A phenylalanine sits on a helix in the middle of this binding site, a greasy ring among charged neighbours. The target is an immunity protein 63 domain-containing protein from Chloroflexota, possibly just one domain of it, and the binder is a 77-residue minibinder.

Target: MMLTLSEIEARVNQLAQKIGAPQNILPTYGYSEQSARPHVEVSSVAYSYVIAERGQELSRYETFDLDELFYRIFADVTFELSIKYELTHRIKIQDSRSIHFQRQVELLSMLSPAWAERESQEHEEILKRYPFDDSASI

Starting binder: MSEEQEEILHMIFELVLEGEAEEAKRVVEELRREGVLSEELADAVARAMNDYLNYGYSPYLFFKRLRVAFEVLYEEQ

Modelled complex:
């Protein structure tokens, strides 16, 4: 049985409070602002996490697994918070990923150790392919 | 975000997604030189482009980094 949009919203708000996430970076429910702010859709068979902007769909992820849905939502929320943190705590000659990767995992760990571990493993795979480069710039 | 910021953000995003990364870099440099983008914002935008092009970030995460950079660092001066 799928959760309703109302129930999803309530759960997201509870989790957001734990990490101090403001309302404007949480998804909308059942509609798109067309601003790249994600929105959640629910059907009889799936939850959809959708990103649309100016009439164009940038991304769509579908799952029947509620934990997967919340992980996707909070991976995005913590990413945005981690980028904001990185931009206000920049070390000019340091690879920005060293800051926002660490911050994102810290925030996720306040919600779920499993989500934090999952995200940390994703970061490790990225770093194996693209090691830190503190001199990287365009 | 102002209407001007939105247009700049989308111009950069679309250029990069369409494979016009060199043009996007030139546009960022021009906007920096003209004072439309501060040094700090131009650097953040360049970093976001680099990470998308070279570090496997998705188009969505690239867009989000651009939006956050403009929201946090854009100043009217």
């Amino acid at each position: 049985m799928m959760l309703t949009l109302s129930e999803i919203e309530a759960r997201v708000n509870q989790l957001a409070q734990k990490i101090g996430a403001p309302q404007n970076i949480l998804p909308t429910y059942g509609y798109s602002e067309q601003s790249a702010r994600p929105h959640v859709e629910v059907s009889s068979v799936a939850y959809s996490y959708v990103i649309a902007e100016r009439g164009q769909e940038l991304s769509r992820y579908e799952t029947f697994d509620l934990d997967e849905l919340f992980y996707r939502i909070f991976a995005d929320v913590t990413f945005e918070l981690s980028i904001k943190y990185e931009l206000t705590h920049r070390i000019k000659i340091q690879d920005s990923r060293s800051i926002h990767f660490q911050r994102q995992v810290e925030l996720l760990s306040m919600l779920s150790p499993a989500w934090a571990e999952r995200e940390s493993q994703e970061h490790e795979e990225i770093l194996k392919r693209y090691p830190f480069d503190d001199s990287a710039s365009i | 975000m102002s209407e001007e910021q939105e247009e700049i953000l989308h111009m950069i995003f679309e250029l990069v997604l369409e494979g016009e990364a060199e043009e996007a870099k030139r546009v960022v440099e021009e906007l920096r030189r003209e004072g439309v983008l501060s040094e700090e914002l131009a650097d953040a935008v360049a970093r976001a482009m680099n990470d998308y092009l070279n570090y496997g970030y998705s188009p969505y995460l690239f867009f989000k980094r651009l939006r956050v950079a403009f929201e946090v660092l854009y100043e009217e001066q």

Structures and outcomes here are all computed, so each verdict is a prediction and none is a measurement. Swaps are always in the binder, and residues with three-letter names belong to the target unless marked otherwise.

Do K25E, A46F and G56F give the target a stronger partner? Position 25 makes no lasting contact, the alanine grazes Ile138, and the loop glycine grazes Tyr130.

Prediction: No, a weaker one, so the start remains the running best. Neither new ring finds a real foothold, and the glutamate stays out of contact. The contacts leave the decline unexplained.

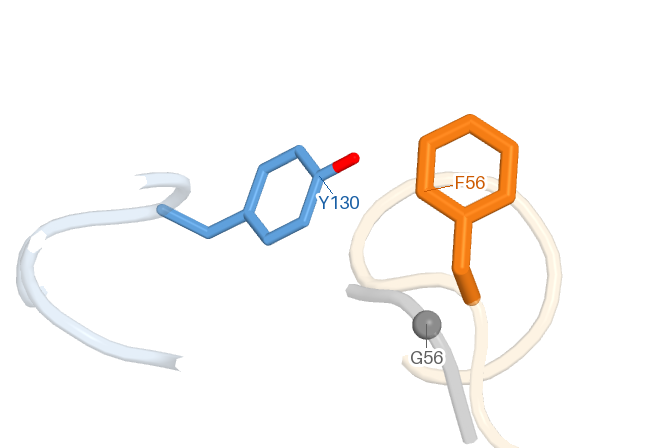
G56F beside the target's Tyr130, with the old side chain gray, the new one orange and target residues blue. Each close-up shows one of several predicted models, with close polar atoms joined by dashes; the text goes by what most predictions agree on, which may be fewer bonds.

Does binding improve with H10S and L61I? The histidine, on the binder's first helix, rests against Glu53 and Arg54 and hydrogen-bonds to both. The leucine, on its fourth helix, touches Phe79, the central phenylalanine.

Prediction: No, binding declines. Isoleucine keeps Phe79, but serine only brushes Arg54 and may be too small. Binder Tyr57 also loses contacts, including its hydrogen bond to His100.

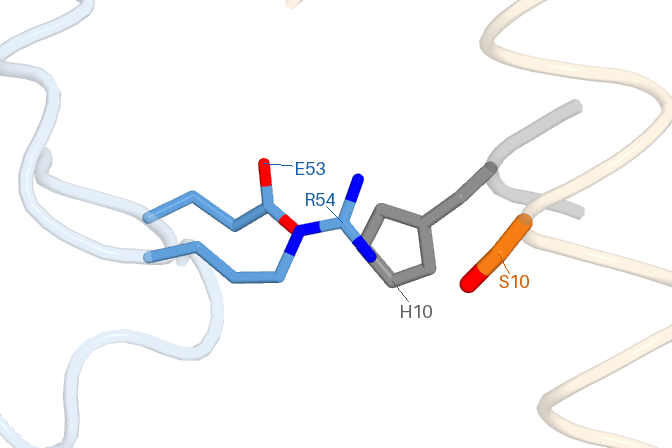
H10S with target Glu53 and Arg54.

Is binding impaired by R47E and Y55R? The third-helix arginine sits near the like-charged Arg90, while the loop tyrosine leans on Arg97 and Tyr130.

Prediction: No, it's preserved, and a tie leaves the running best unchanged. The glutamate pairs with Arg90 and hydrogen-bonds to Ser96, and the new arginine pairs with Asp95. Repulsion from Glu86 and Arg97, respectively, may cancel those gains.

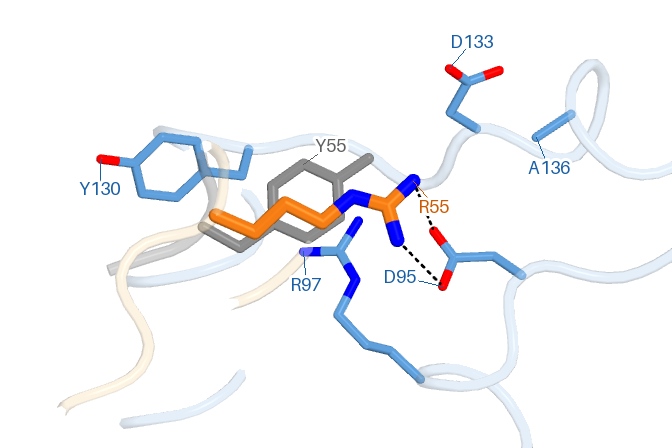
Y55R among target Asp95, Arg97, Tyr130, Asp133 and Ala136.

Would E40D and N54D make a stronger partner? These third-helix residues just skim Arg90 and Tyr130, respectively.

Prediction: No, a weaker one. Position 40 gains a salt bridge to Lys92, and position 54 a backbone hydrogen bond with Tyr130, so the new contacts don't account for the loss.

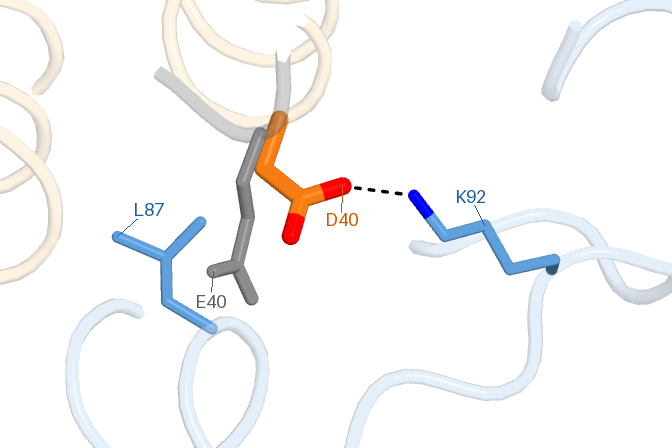
E40D near target Leu87 and Lys92.

Compared with the running best, do E7D, N50V and G56M improve binding? Positions 7 and 50 have no regular partner, and the glycine only grazes Tyr130.

Prediction: No, binding is on a par. Valine settles against Ser137 and Ile138, methionine meets Tyr130, and aspartate stays unengaged. Extra contact along these target loops brings no net benefit here.

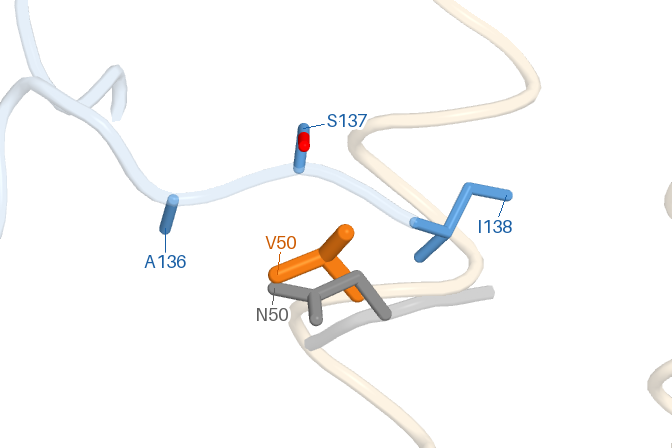
N50V beside target Ala136, Ser137 and Ile138.

Do H10F, D51L and Y60H impair binding? The histidine bonds to Glu53 and Arg54, and the third-helix aspartate brushes Ser96 and Arg97. The fourth-helix tyrosine lies against Ile51 and hydrogen-bonds to Asp76.

Prediction: Not at all; it's enhanced, and this becomes the running best. Phenylalanine covers Glu53 and Arg54 without hydrogen bonds, leucine nestles against Arg97 and Ile138, and the new histidine keeps the tyrosine's partners. Binder Glu14 also pairs with Arg54. Burying more nonpolar surface plausibly helps, though no swap can be credited alone.

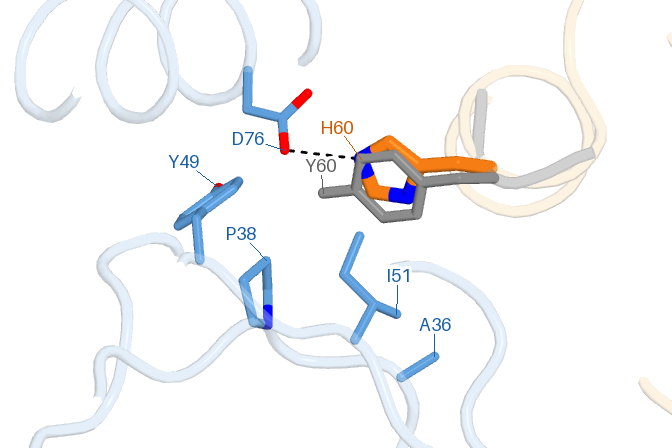
Y60H among target Ala36, Pro38, Tyr49, Ile51 and Asp76.

Does the target get a stronger partner from A44L and L61R? The third-helix alanine hardly reaches Leu87, and the leucine rests on Phe79.

Prediction: No, an equivalent one. The new leucine meets Leu87 and Arg90, and arginine keeps Phe79 while pairing with Glu119. Lost packing at binder positions 47, 55 and 60 may offset this.

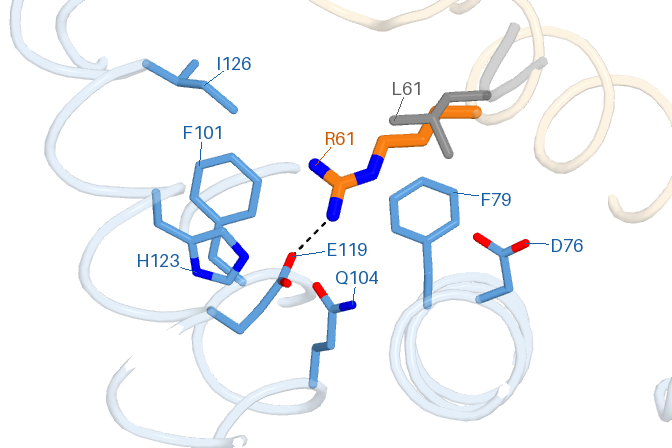
L61R with surrounding target residues, including Phe79 and Glu119.

Is binding improved by F63A and R65K, both on the fourth helix? The phenylalanine touches Ala36. The arginine lies across Phe79 and Ile83 and hydrogen-bonds to Ser96 and His100.

Prediction: No, it's on a par. Alanine loses contact, and lysine keeps the packing without the hydrogen bonds. Those interactions seem dispensable, though new ones, such as binder Glu7 pairing with Arg54, may compensate.

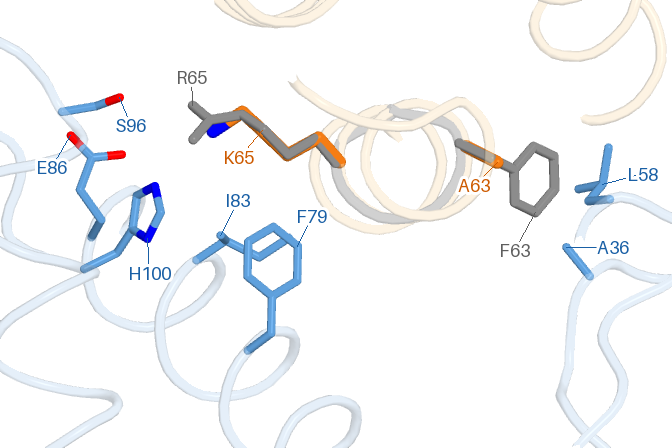
R65K and F63A with target residues including Ala36, Phe79, Ile83, Ser96 and His100.

Does binding suffer with R47D and H60R? The arginine lies along Arg90, Ser137 and Ile138, and the histidine touches Ile51 and hydrogen-bonds to Asp76.

Prediction: Yes, it's severely impaired. Both replacements form salt bridges, aspartate with Arg90 and arginine with Asp76, but position 47 gives up its packing and binder positions 10 and 14 lose Arg54. Fit may matter more here than matching charges.

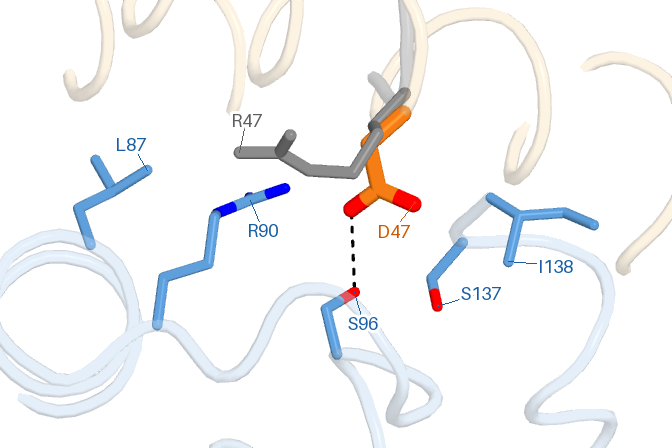
R47D near target Leu87, Arg90, Ser96, Ser137 and Ile138.

Do F10L, A44N and Y57F yield a stronger partner? The phenylalanine covers Glu53 and Arg54, and the alanine grazes Leu87. The loop tyrosine touches Phe79 and Arg97 and hydrogen-bonds to His100.

Prediction: No, a weaker one. Asparagine bonds to Arg90, but leucine scarcely reaches its partners, and position 57, without its hydroxyl, keeps only Phe79. As with H10S, losing the ring at 10 coincides with losing the 57–His100 bond, so either could be responsible.

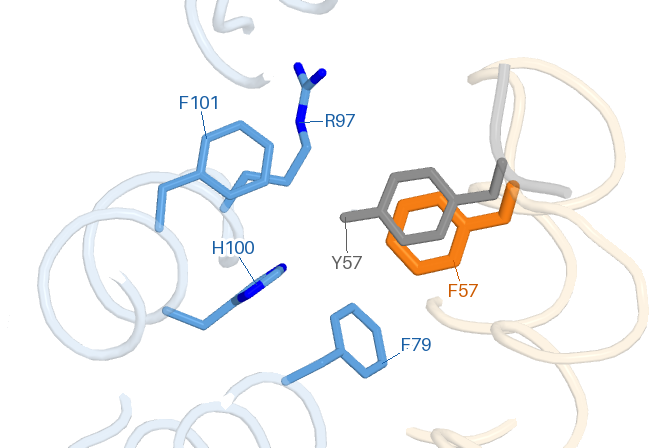
Y57F with target Phe79, Arg97, His100 and Phe101.

Does a version with E40I and R67I bind better than the running best? The glutamate skims Leu87, and the fourth-helix arginine has no lasting target contact.

Prediction: No, binding declines sharply. Position 40 ends up out of contact, position 67 only brushes Ala36, and binder Glu14 loses Arg54. The contacts hardly explain so large a drop, though exposed isoleucines may suit these helices poorly.

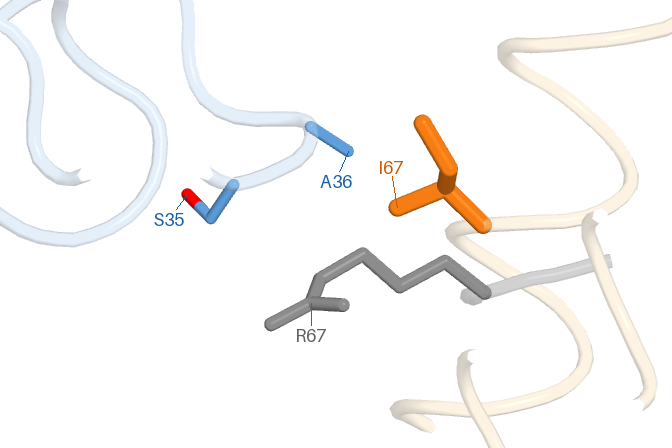
R67I near target Ser35 and Ala36.

Is binding impaired by L61N and K64T? The leucine touches Phe79. The lysine, a helical turn along, spans Asp76, Phe79 and Glu80, forming a salt bridge with the last.

Prediction: Not at all; it's enhanced, and both swaps join the running best. Asparagine keeps Phe79, and threonine touches Phe79 and Glu80. Binder positions 10, 13 and 14 gain contact with Ser35 or Glu53, so the compact pair may let the whole binder seat better.

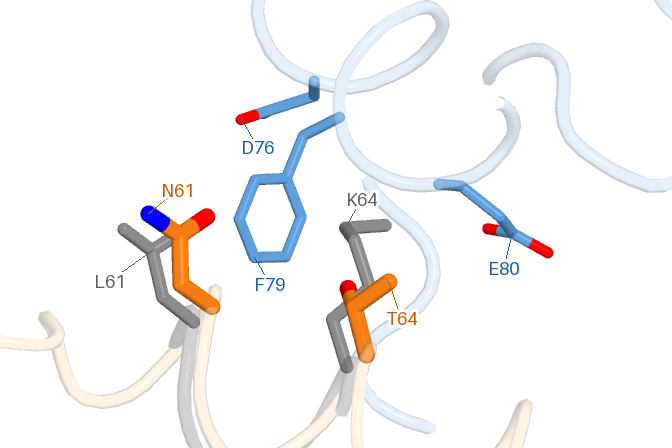
K64T and L61N against target Asp76, Phe79 and Glu80.

Could F13S, Y55T and R67Q give the target a stronger partner? The first-helix phenylalanine lies against Glu53 and Leu58, the tyrosine spans Tyr130, Ala136 and Ile138, and the arginine now pairs with Glu80.

Prediction: No, a weaker one. Serine and glutamine lose contact, and threonine retains only Tyr130. Shedding packing and a salt bridge together is the likely cost.

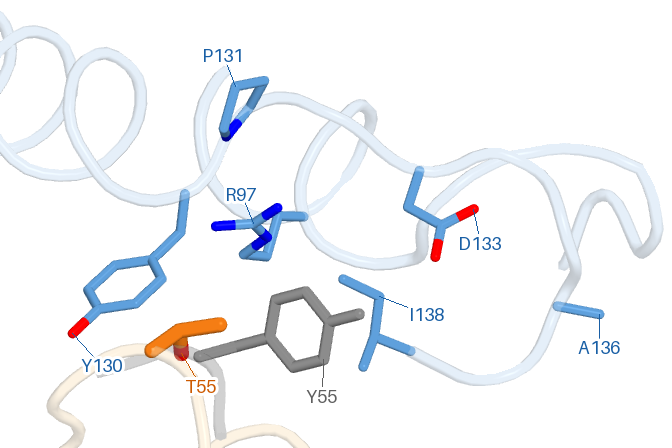
Y55T among target residues including Tyr130, Ala136 and Ile138.

Do R47P, T64N and R65E improve binding? The first arginine lies along Arg90, Ser137 and Ile138, and the threonine touches Phe79 and Glu80. The second arginine touches Ile83, pairs with Glu86 and hydrogen-bonds to Ser96 and His100.

Prediction: No, binding falls steeply. Proline keeps only Ser137, asparagine only Phe79, and glutamate only Ile83. Proline may distort the third helix, and an acid probably sits badly near Glu86.

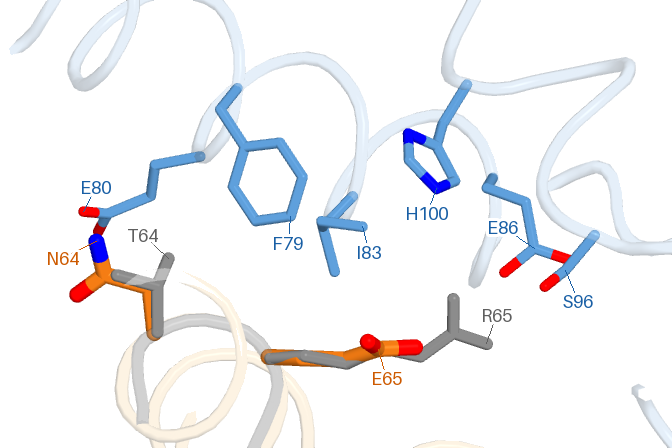
R65E and T64N with target Phe79, Glu80, Ile83, Glu86, Ser96 and His100.

Is binding harmed by N54I and Y55I? The asparagine grazes Tyr130, while the tyrosine covers Tyr130, Ala136 and Ile138.

Prediction: No, it's preserved. Position 54 makes a backbone hydrogen bond with Tyr130, and isoleucine at 55 holds Tyr130 and Ile138. A ring there appears optional.

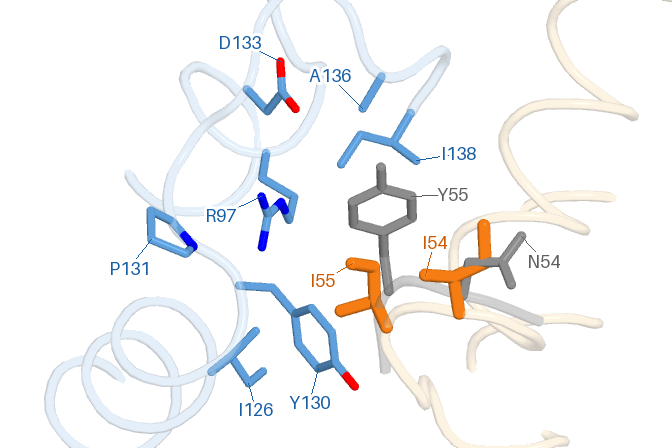
Y55I and N54I near target residues including Tyr130 and Ile138.

Do E14R and Y55R make a stronger partner? The first-helix glutamate pairs with Arg54 but presses against the like-charged Glu53. The tyrosine spans Tyr130, Ala136 and Ile138.

Prediction: No, an equivalent one. Position 14 trades partners, attracting Glu53 and repelling Arg54. Arginine at 55 keeps Tyr130 and Ile138 and pairs with Asp133, but lies beside Arg97. Mixed charges probably even out at both spots.

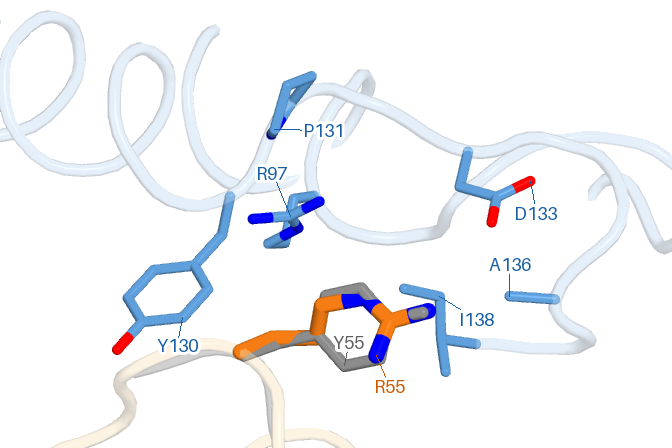
Y55R among target residues including Arg97, Tyr130, Asp133 and Ile138.

The best design overall carries H10F, D51L, Y60H, L61N and K64T. It is predicted to bind far better than the start, with a confidently modelled interface.

Final binder: MSEEQEEILFMIFELVLEGEAEEAKRVVEELRREGVLSEELADAVARAMNLYLNYGYSPHNFFTRLRVAFEVLYEEQ

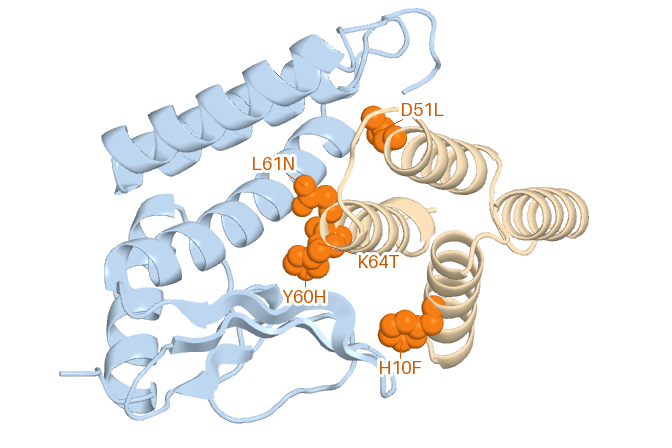
The final complex, with the target pale blue, the binder pale orange and side chains that differ from the start as orange spheres.

So what does this target want? Bearing in mind that every trial combines swaps, the predictions favor a fourth helix seated along Phe79, Glu80 and Ile83, with compact asparagine and threonine at 61 and 64, valine at 68, and arginine or lysine at 65. Beside these, they favor histidine at 60 for Asp76 and tyrosine at 57 for His100. On the flanks, they favor rings at 10 and 13 over Glu53, leucine at 51 against Arg97 and Ile138, and a sizeable side chain at 55 against Tyr130.

The predictions argue against shrinking those rings, and against the combinations that bring proline or aspartate to 47, arginine to 60, glutamate to 65, or isoleucine to 40 and 67. On this surface of mixed charges, an added salt bridge alone is a poor guide to predicted binding.